User: The target is a DUF523 domain-containing protein from Gammaproteobacteria.

Target sequence: MKKENYQLLISACLFGERVRYDAKLNKLEHTLLQQWINEDIVLPVCPEVIGGLPTPRAPAEIMTNGTIQTVQQEDVSEAFHRGAQKTLAIALKHGIKIAILTERSPSCGSSNIYNGEFSNTLIEGQGITTQLLRNNGILVFNQFQLEEVQKHLSFSQKLP

Starting binder: GLAEDFLRSPAKQRRFFRVFRRNFGEDAPEMRRDFRRRLRRGESVEEALEELRERMEEAGADYLADWYLALMEALYRAALRRQ

Computed backbone of the complex, before any changes:
């Protein structure tokens, strides 16, 4: 019987699932990710989809008043927060302490998000899911930081 | 879904083009004219969309590009079916 030992939560689109708002594939091609997949330690999640949003969907940004709206001015805040809560619950259920989430996303952005004006303008900030995970002690990295993730995994695996 | 809602809503169509113009400025009407011209010449929607993608990338690679392309595709495939 295979024993589940998930150590990494990853945005499902980086894993190669068709879950992006634009329905495009965004599979991350990286030897470390392939290694982790082969070790059966990766759990893919799309917070927006498990929060109830369809694929495809209109792109969304976080507004200055804190709501999350699509470019078509549809309020999707409840779905985003629901997805964040479900993502945290999954991480806690599996004892996961590290997530790799898609940068710039209003759910998953780790350092930068769009400014709420749909003007292709990045600002410092975190996505809704990233904020919730970090507030609960989970380290969040983006798709450009896999070597840094590996260092955390290697150090953790050395501890009895 | 997304395409059907767009095709049924003049308000969503107006907002789409407003956002497109705001983000590409003076290039936006030329991109639209070129796209229509290619279709009138008999290029496939796929070929015209690829050229539009290239123009968007040259103008600054917009994270909204796939949304623009998906809705342009929906709009013009529907229009071509009526001809």
């Amino acid at each position: 019987m295979k024993k589940e030992n998930y150590q990494l939560l990853i945005s499902a689109c980086l894993f190669g699932e068709r879950v992006r708002y634009d329905a495009k594939l965004n599979k991350l091609e990286h030897t470390l990710l392939q290694q982790w997949i082969n070790e059966d330690i990766v759990l893919p999640v799309c917070p927006e989809v498990i929060g109830g949003l369809p694929t495809p969907r209109a792109p969304a940004e976080i507004m200055t008043n804190g709501t999350i709206q699509t470019v078509q001015q549809e309020d999707v805040s409840e779905a985003f927060h629901r997805g964040a809560q479900k993502t945290l619950a999954i991480a806690l259920k599996h004892g996961i302490k590290i997530a790799i989430l898609t940068e710039r996303s209003p759910s998953c952005g780790s350092s930068n998000i769009y400014n709420g004006e749909f003007s292709n303008t990045l600002i410092e900030g975190q996505g809704i899911t990233t904020q919730l995970l970090r507030n609960n002690g989970i380290l969040v990295f983006n798709q450009f930081q896999l070597e840094e993730v590996q260092k955390h995994l290697s150090f953790s695996q050395k501890l009895p | 879904g997304l395409a059907e809602d767009f095709l049924r809503s003049p308000a969503k169509q107006r907002r789409f083009f407003r956002v497109f113009r705001r983000n590409f400025g003076e290039d936006a009407p030329e991109m639209r004219r070129d796209f229509r011209r290619r279709l009138r010449r008999g290029e496939s929607v796929e070929e015209a969309l690829e050229e539009l993608r290239e123009r968007m990338e040259e103008a600054g690679a917009d994270y909204l590009a796939d949304w623009y392309l998906a809705l342009m595709e929906a709009l013009y495939r529907a229009a071509l079916r009526r001809q």

Model: All structures and binding effects here are model predictions, so experiments might show something different.

User: The first candidate changes binder Arg15 to Pro and Asp66 to Glu. Arg15 touches target Gln72 and hydrogen-bonds to Gln73, while Asp66 lies against target Lys24 and the like-charged Asp22. What happens?

Model: It is expected to be a far weaker binder, and the starting design remains the incumbent. No reliable binding pose emerges. Proline may disrupt helix 2, though the substitutions are not tested separately.

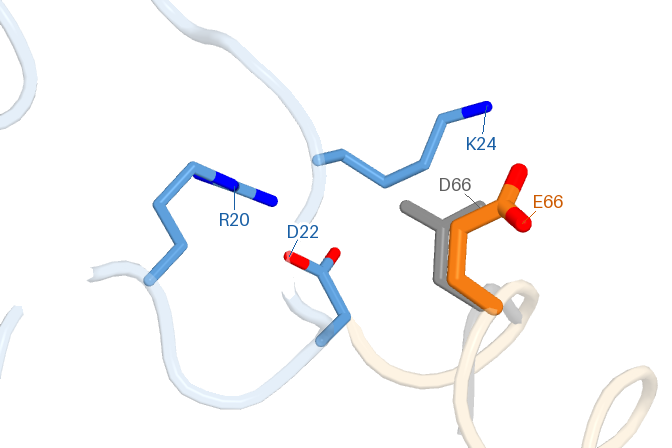
Asp66 to Glu near target Arg20, Asp22 and Lys24, with the old side chain gray, the new one orange and target residues blue. In every panel, a dashed line is a polar contact in that particular model; a bond that most other predictions lack is treated as absent in the text.

User: What about binder Ala61 to Asn with Tyr68 to Met? Ala61, in a loop, grazes target Asn120, and Tyr68 has no lasting target contact.

Model: The pair is expected to enhance affinity, and both enter the incumbent. Asn61 rests against Asn120, while Met68 makes no stable contact. Binder Arg22 and Asn23 also reach target Ser119, though some contacts elsewhere lapse. A closer fit to this polar target loop may explain the gain.

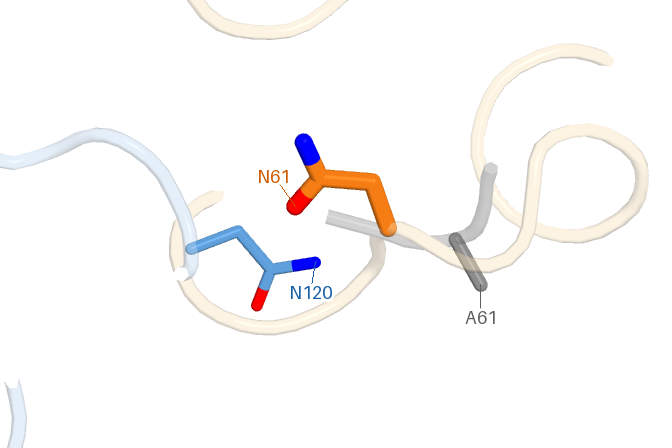
Ala61 to Asn beside target Asn120.

User: Suppose binder Leu2 and Leu71 both go to Phe. Leu2 touches target Ala58, and Leu71 brushes target Gln72.

Model: That is computed to be unfavorable, so the incumbent stays. Phe2 lies against Gln72, and Phe71 has no consistent contact. Binder Lys12 loses Gln72 and its salt bridge to target Glu74, which may outweigh new contacts with target Tyr21 and Lys24.

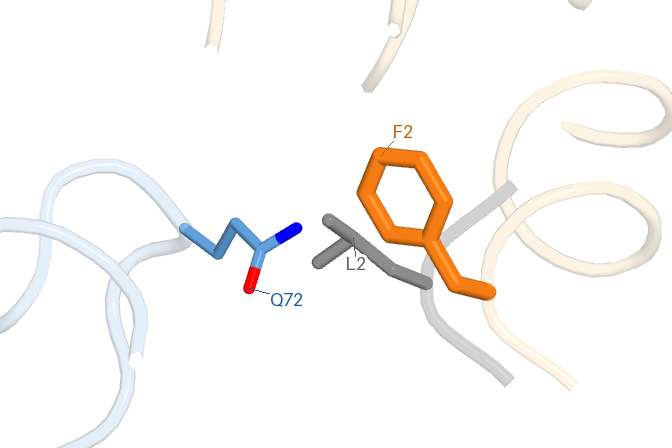
Leu2 to Phe near target Gln72, with the old binder overlaid on the new pose.

User: And binder Arg22 to Lys with Tyr63 to His? Arg22 hydrogen-bonds to the backbone of target Glu117 and touches Ser119. Tyr63 hydrogen-bonds to target Glu61 and leans on it and Tyr114.

Model: This candidate is expected to be a stronger binder and becomes the incumbent. Lys22 keeps the old contacts and adds a salt bridge to Glu117. The smaller His63 preserves the Glu61 hydrogen bond and the Tyr114 contact. The added charge pair is a plausible cause, but either substitution could contribute.

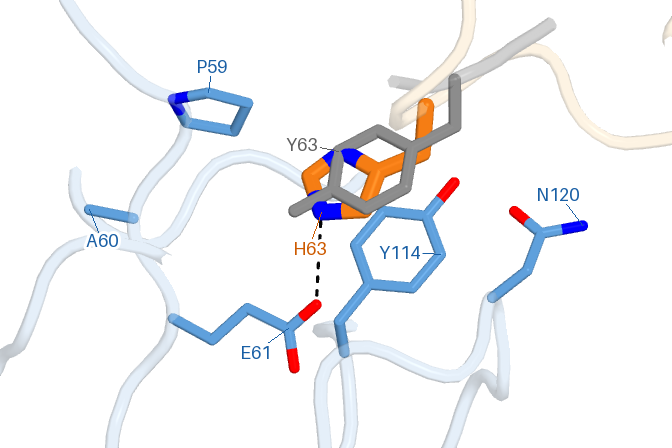
Tyr63 to His among target Pro59, Ala60, Glu61, Tyr114 and Asn120.

User: How does binder Leu2 to Ile with Asn23 to Phe fare? Leu2 touches target Arg57 and Ala58. Asn23 hydrogen-bonds to the backbone of target Phe118 and touches Ser119.

Model: These substitutions are expected to reduce affinity sharply, and neither is kept. The binder's placement becomes uncertain. A phenyl ring cannot replace an amide's hydrogen bond, which may matter here, although Ile2 could share the blame.

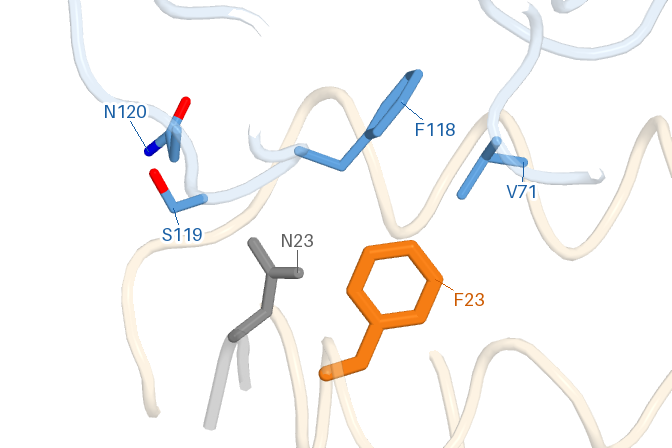
Asn23 to Phe near target Val71, Phe118, Ser119 and Asn120.

User: Take binder Lys22 to Phe and Leu64 to Lys. Lys22 holds target Glu117 and touches Ser119, while Leu64 sits against target Pro59 and Phe118.

Model: The result is computed to be highly unfavorable, leaving the incumbent in place. There is no trustworthy pose to inspect. Removing the partner of an acidic residue and putting a charge against a nonpolar patch could each be costly.

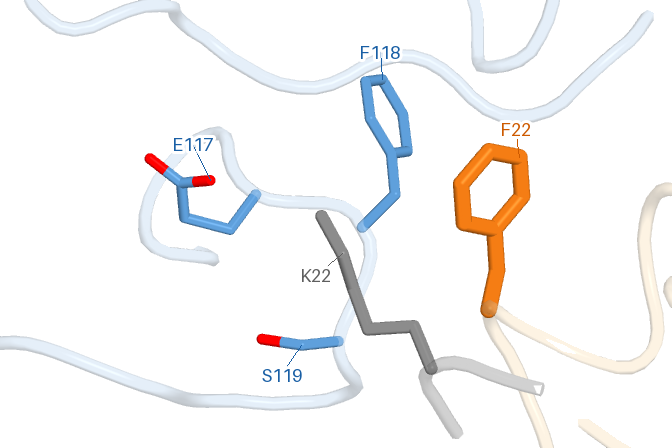
Lys22 to Phe near target Glu117, Phe118 and Ser119, with the variant overlaid on the earlier design's pose.

User: What of binder Glu30 to Asp with Leu71 to Met? Glu30 has no regular target contact, and Leu71 only skims target Gln72.

Model: Together they are computed to be favorable, and both join the incumbent. Neither new residue engages the target consistently, so the contacts do not explain the gain.

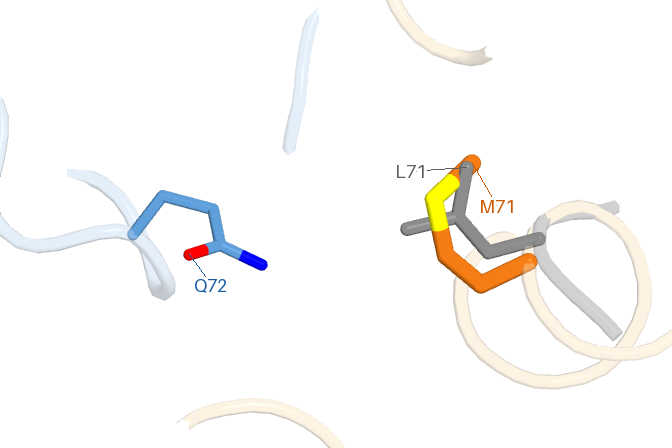
Leu71 to Met near target Gln72.

User: Consider binder Lys22 to Arg with Asp62 to Pro. Lys22 forms the Glu117 salt bridge, and Asp62 lightly contacts target Arg20, Arg104, Tyr114 and Asn120.

Model: A weaker binder is expected, so the incumbent holds. Arg22 retains the backbone hydrogen bond and Ser119 contact but lacks the salt bridge. Pro62 has no firm contact, and the loop's bonds rearrange: binder Gly60 loses target Asn120, and His63 loses target Glu61. Both the missing charge pair and a stiffer loop could be responsible.

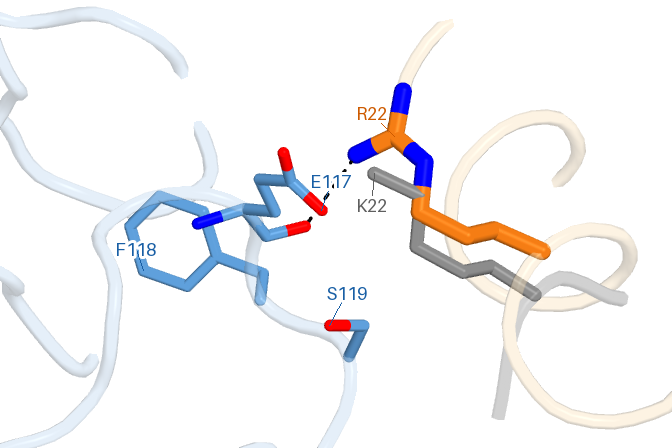
Lys22 to Arg beside target Glu117, Phe118 and Ser119.

User: What if binder Leu64 goes to Tyr and Ala65 to Trp? Leu64 covers target Pro59 and Phe118, while Ala65 has no settled contact.

Model: The combination is expected to reduce affinity greatly and is dropped. Tyr64 keeps those contacts, reaches target Asn120 and hydrogen-bonds to Glu61, while Trp65 meets target Arg20. However, binder Gly60 loses its backbone hydrogen bond to Asn120. The added bulk may displace the loop despite the extra contacts.

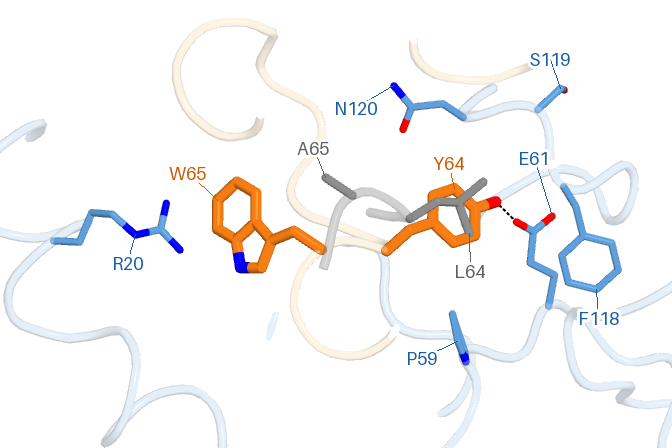
Leu64 to Tyr and Ala65 to Trp near target Arg20, Pro59, Glu61, Phe118, Ser119 and Asn120.

User: How about binder Leu2 and Gly60 both to Ala? Leu2 touches target Arg57, and the Gly60 backbone hydrogen-bonds to target Asn120.

Model: This is computed to be strongly unfavorable, and the incumbent stands. Ala2 loses touch with the target, and the Ala60 backbone bonds to target Tyr114 instead. Binder His63 trades Glu61 and Tyr114 for the Arg57 backbone. The loop may need a shape that glycine adopts most easily, though shortening residue 2 could also hurt.

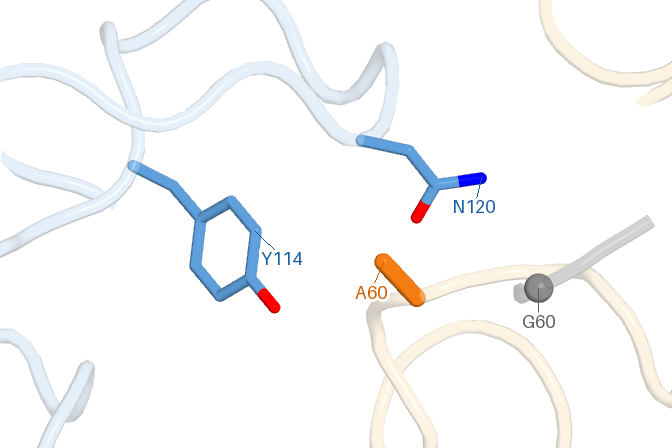
Gly60 to Ala near target Tyr114 and Asn120.

User: Another candidate has binder Leu2 to Phe and Asn61 to Asp. They currently touch target Arg57 and Asn120, respectively.

Model: It is expected to be a much weaker binder and is set aside. Phe2 stays against Arg57. Asp61 forms a salt bridge with target Arg104 and a hydrogen bond with Tyr114, but both it and binder Gly60 let go of Asn120. The new charge may draw the loop out of position, although Phe2 appears in both this and an earlier losing candidate.

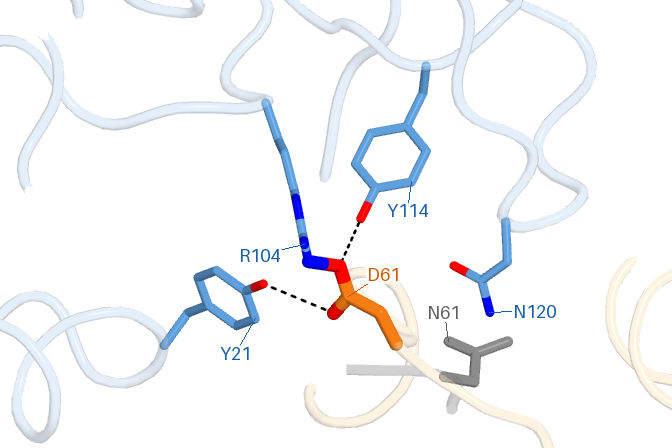
Asn61 to Asp among target Tyr21, Arg104, Tyr114 and Asn120.

User: And binder Gln13 and His63 both to Arg? Gln13 has no persistent contact, while His63 hydrogen-bonds to target Glu61 and touches Tyr114.

Model: The pair is computed to be unfavorable, so nothing is carried forward. Arg13 remains unengaged. Arg63 makes a salt bridge with Glu61, bonds to the target Ala60 backbone and touches Tyr114 and Asn120. Binder Asn23 loses its hydrogen bond to the Asn120 backbone, suggesting that the longer side chain disturbs its neighbors.

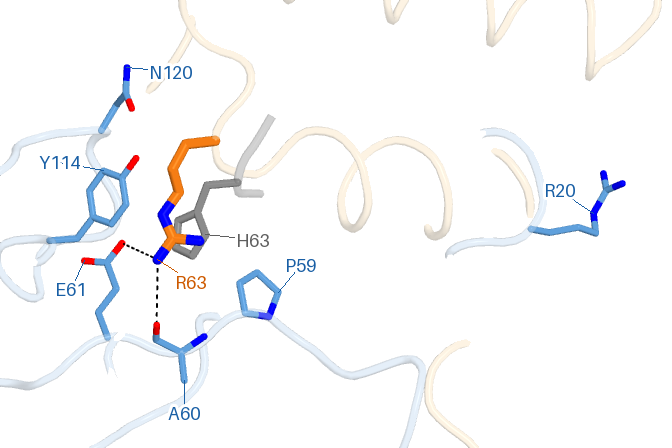
His63 to Arg among target Arg20, Pro59, Ala60, Glu61, Tyr114 and Asn120.

User: What follows from binder Gly60 to Tyr with Ala65 to Leu? Gly60 makes the backbone bond to target Asn120, and Ala65 has no regular partner.

Model: They are expected to reduce affinity substantially, and the incumbent remains. Tyr60 rests against Asn120 without the hydrogen bond, binder Asn61 loses its Asn120 contact, and Leu65 finds no partner. As with alanine, a side chain at position 60 seems to upset the loop, though neither case isolates it.

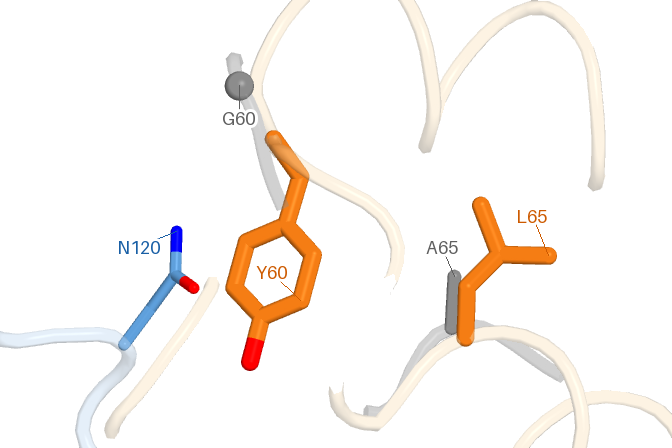
Gly60 to Tyr beside target Asn120.

User: Consider binder Arg15 to Met and Val19 to Phe. Arg15 hydrogen-bonds to the backbone of target Val71 and touches Gln73, and Val19 meets Val71.

Model: A far weaker binder is expected, so neither is adopted. Met15 touches target Gln72 and Gln73 without the hydrogen bond, and Phe19 spans Val71 and Phe118. Binder Lys12 loses its Glu74 salt bridge. Added nonpolar contact and a new bond from binder Trp67 to Gln72 apparently fail to compensate.

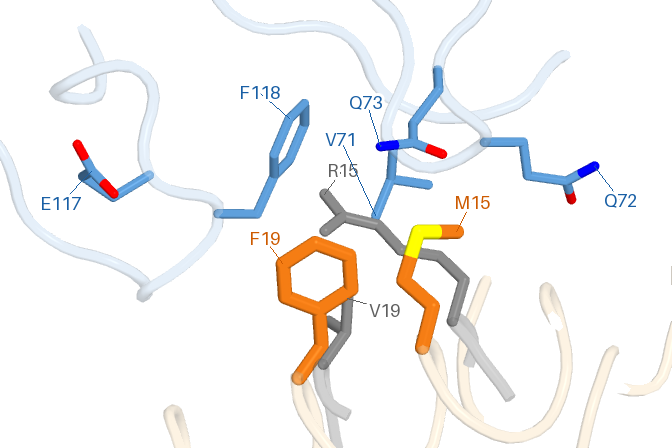
Arg15 to Met and Val19 to Phe near target Val71, Gln72, Gln73, Glu117 and Phe118.

User: What about binder Leu2 to Ile with His63 to Phe? Leu2 touches target Arg57, and His63 engages target Glu61 and Tyr114.

Model: These are expected to reduce affinity, and the incumbent is retained. Ile2 keeps Arg57 and Phe63 keeps Tyr114, but the phenyl ring cannot hydrogen-bond to Glu61. Binder Asn23 also loses its bond to the Asn120 backbone. The missing polar links are a likely cause.

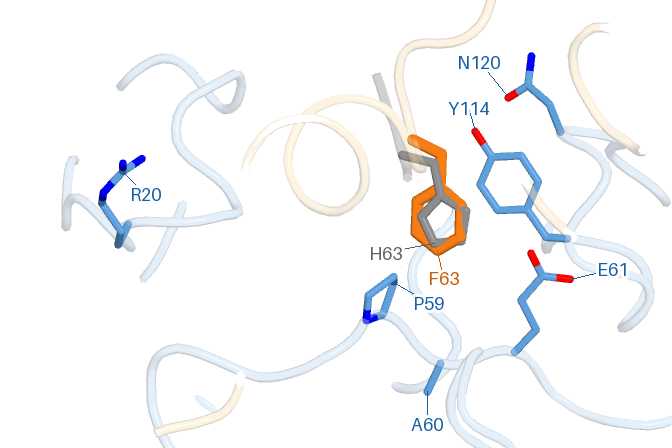
His63 to Phe among target Arg20, Pro59, Ala60, Glu61, Tyr114 and Asn120.

User: Suppose binder Lys22 returns to Arg and His63 to Tyr. Lys22 pairs with target Glu117, and His63 contacts target Glu61 and Tyr114.

Model: The reversal is computed to be unfavorable and is not kept. Arg22 again lacks the salt bridge. Tyr63 retains both partners and adds target Tyr21 and Asn120, but like charges approach: binder Arg53 nears target Lys24, and binder Asp66 nears target Asp22. Repulsion and the lost charge pair may outweigh the broader contact.

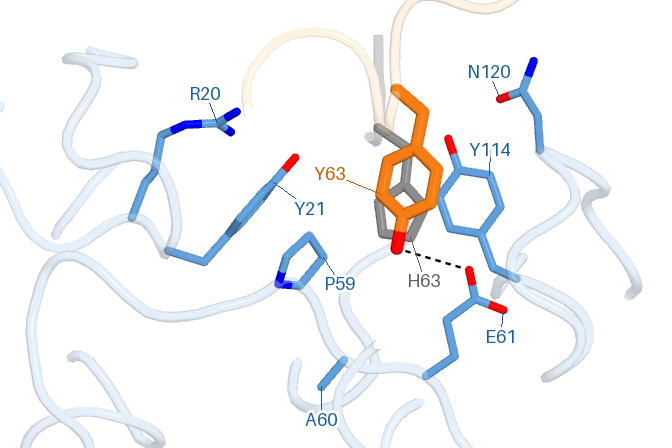
His63 to Tyr among target Arg20, Tyr21, Pro59, Ala60, Glu61, Tyr114 and Asn120.

User: Which design is best overall, and what does this target want?

Model: The incumbent, carrying Lys22, Asp30, Asn61, His63, Met68 and Met71, has a confidently modelled interface and is expected to be a much stronger binder than the start.

Final binder: GLAEDFLRSPAKQRRFFRVFRKNFGEDAPDMRRDFRRRLRRGESVEEALEELRERMEEAGNDHLADWMLAMMEALYRAALRRQ

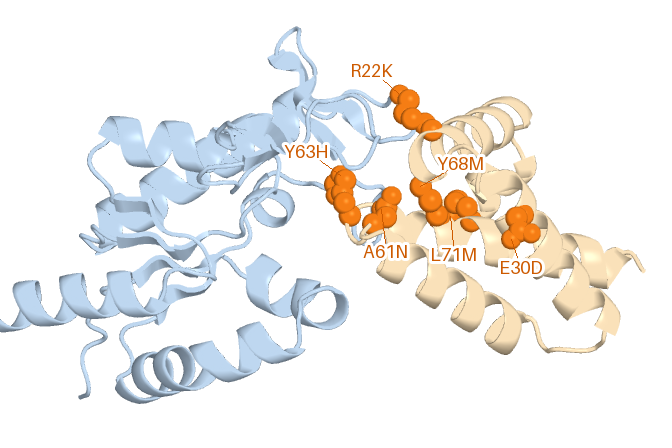
The whole final complex, with the target pale blue, the binder pale orange and side chains that differ from the start as orange spheres.

Because substitutions come in pairs, individual preferences are inferences. On binder helix 2, the predictions favor Lys12 and Lys22 opposite target Glu74 and Glu117, Arg15 and Asn23 as hydrogen-bond partners for the target backbone, and a compact Val19 against Val71.

In the binder loop, they favor Gly60 and a neutral Asn61 at target Asn120, with a small polar ring, His63, between Glu61 and Tyr114. On helix 5, nonpolar Leu64 and Trp67 cover the patch around target Pro59, and Asp66 pairs with Arg20. Near the binder's N-terminus, Leu2 rests against target Arg57.

The predictions disfavor proline at binder positions 15 and 62, nonpolar replacements for the hydrogen-bonding residues, any tested side chain at 60, charge at 61 or 64, and extra bulk at 63 to 65. Added contacts tend not to pay when they disturb the existing hold on target residues 117 to 120.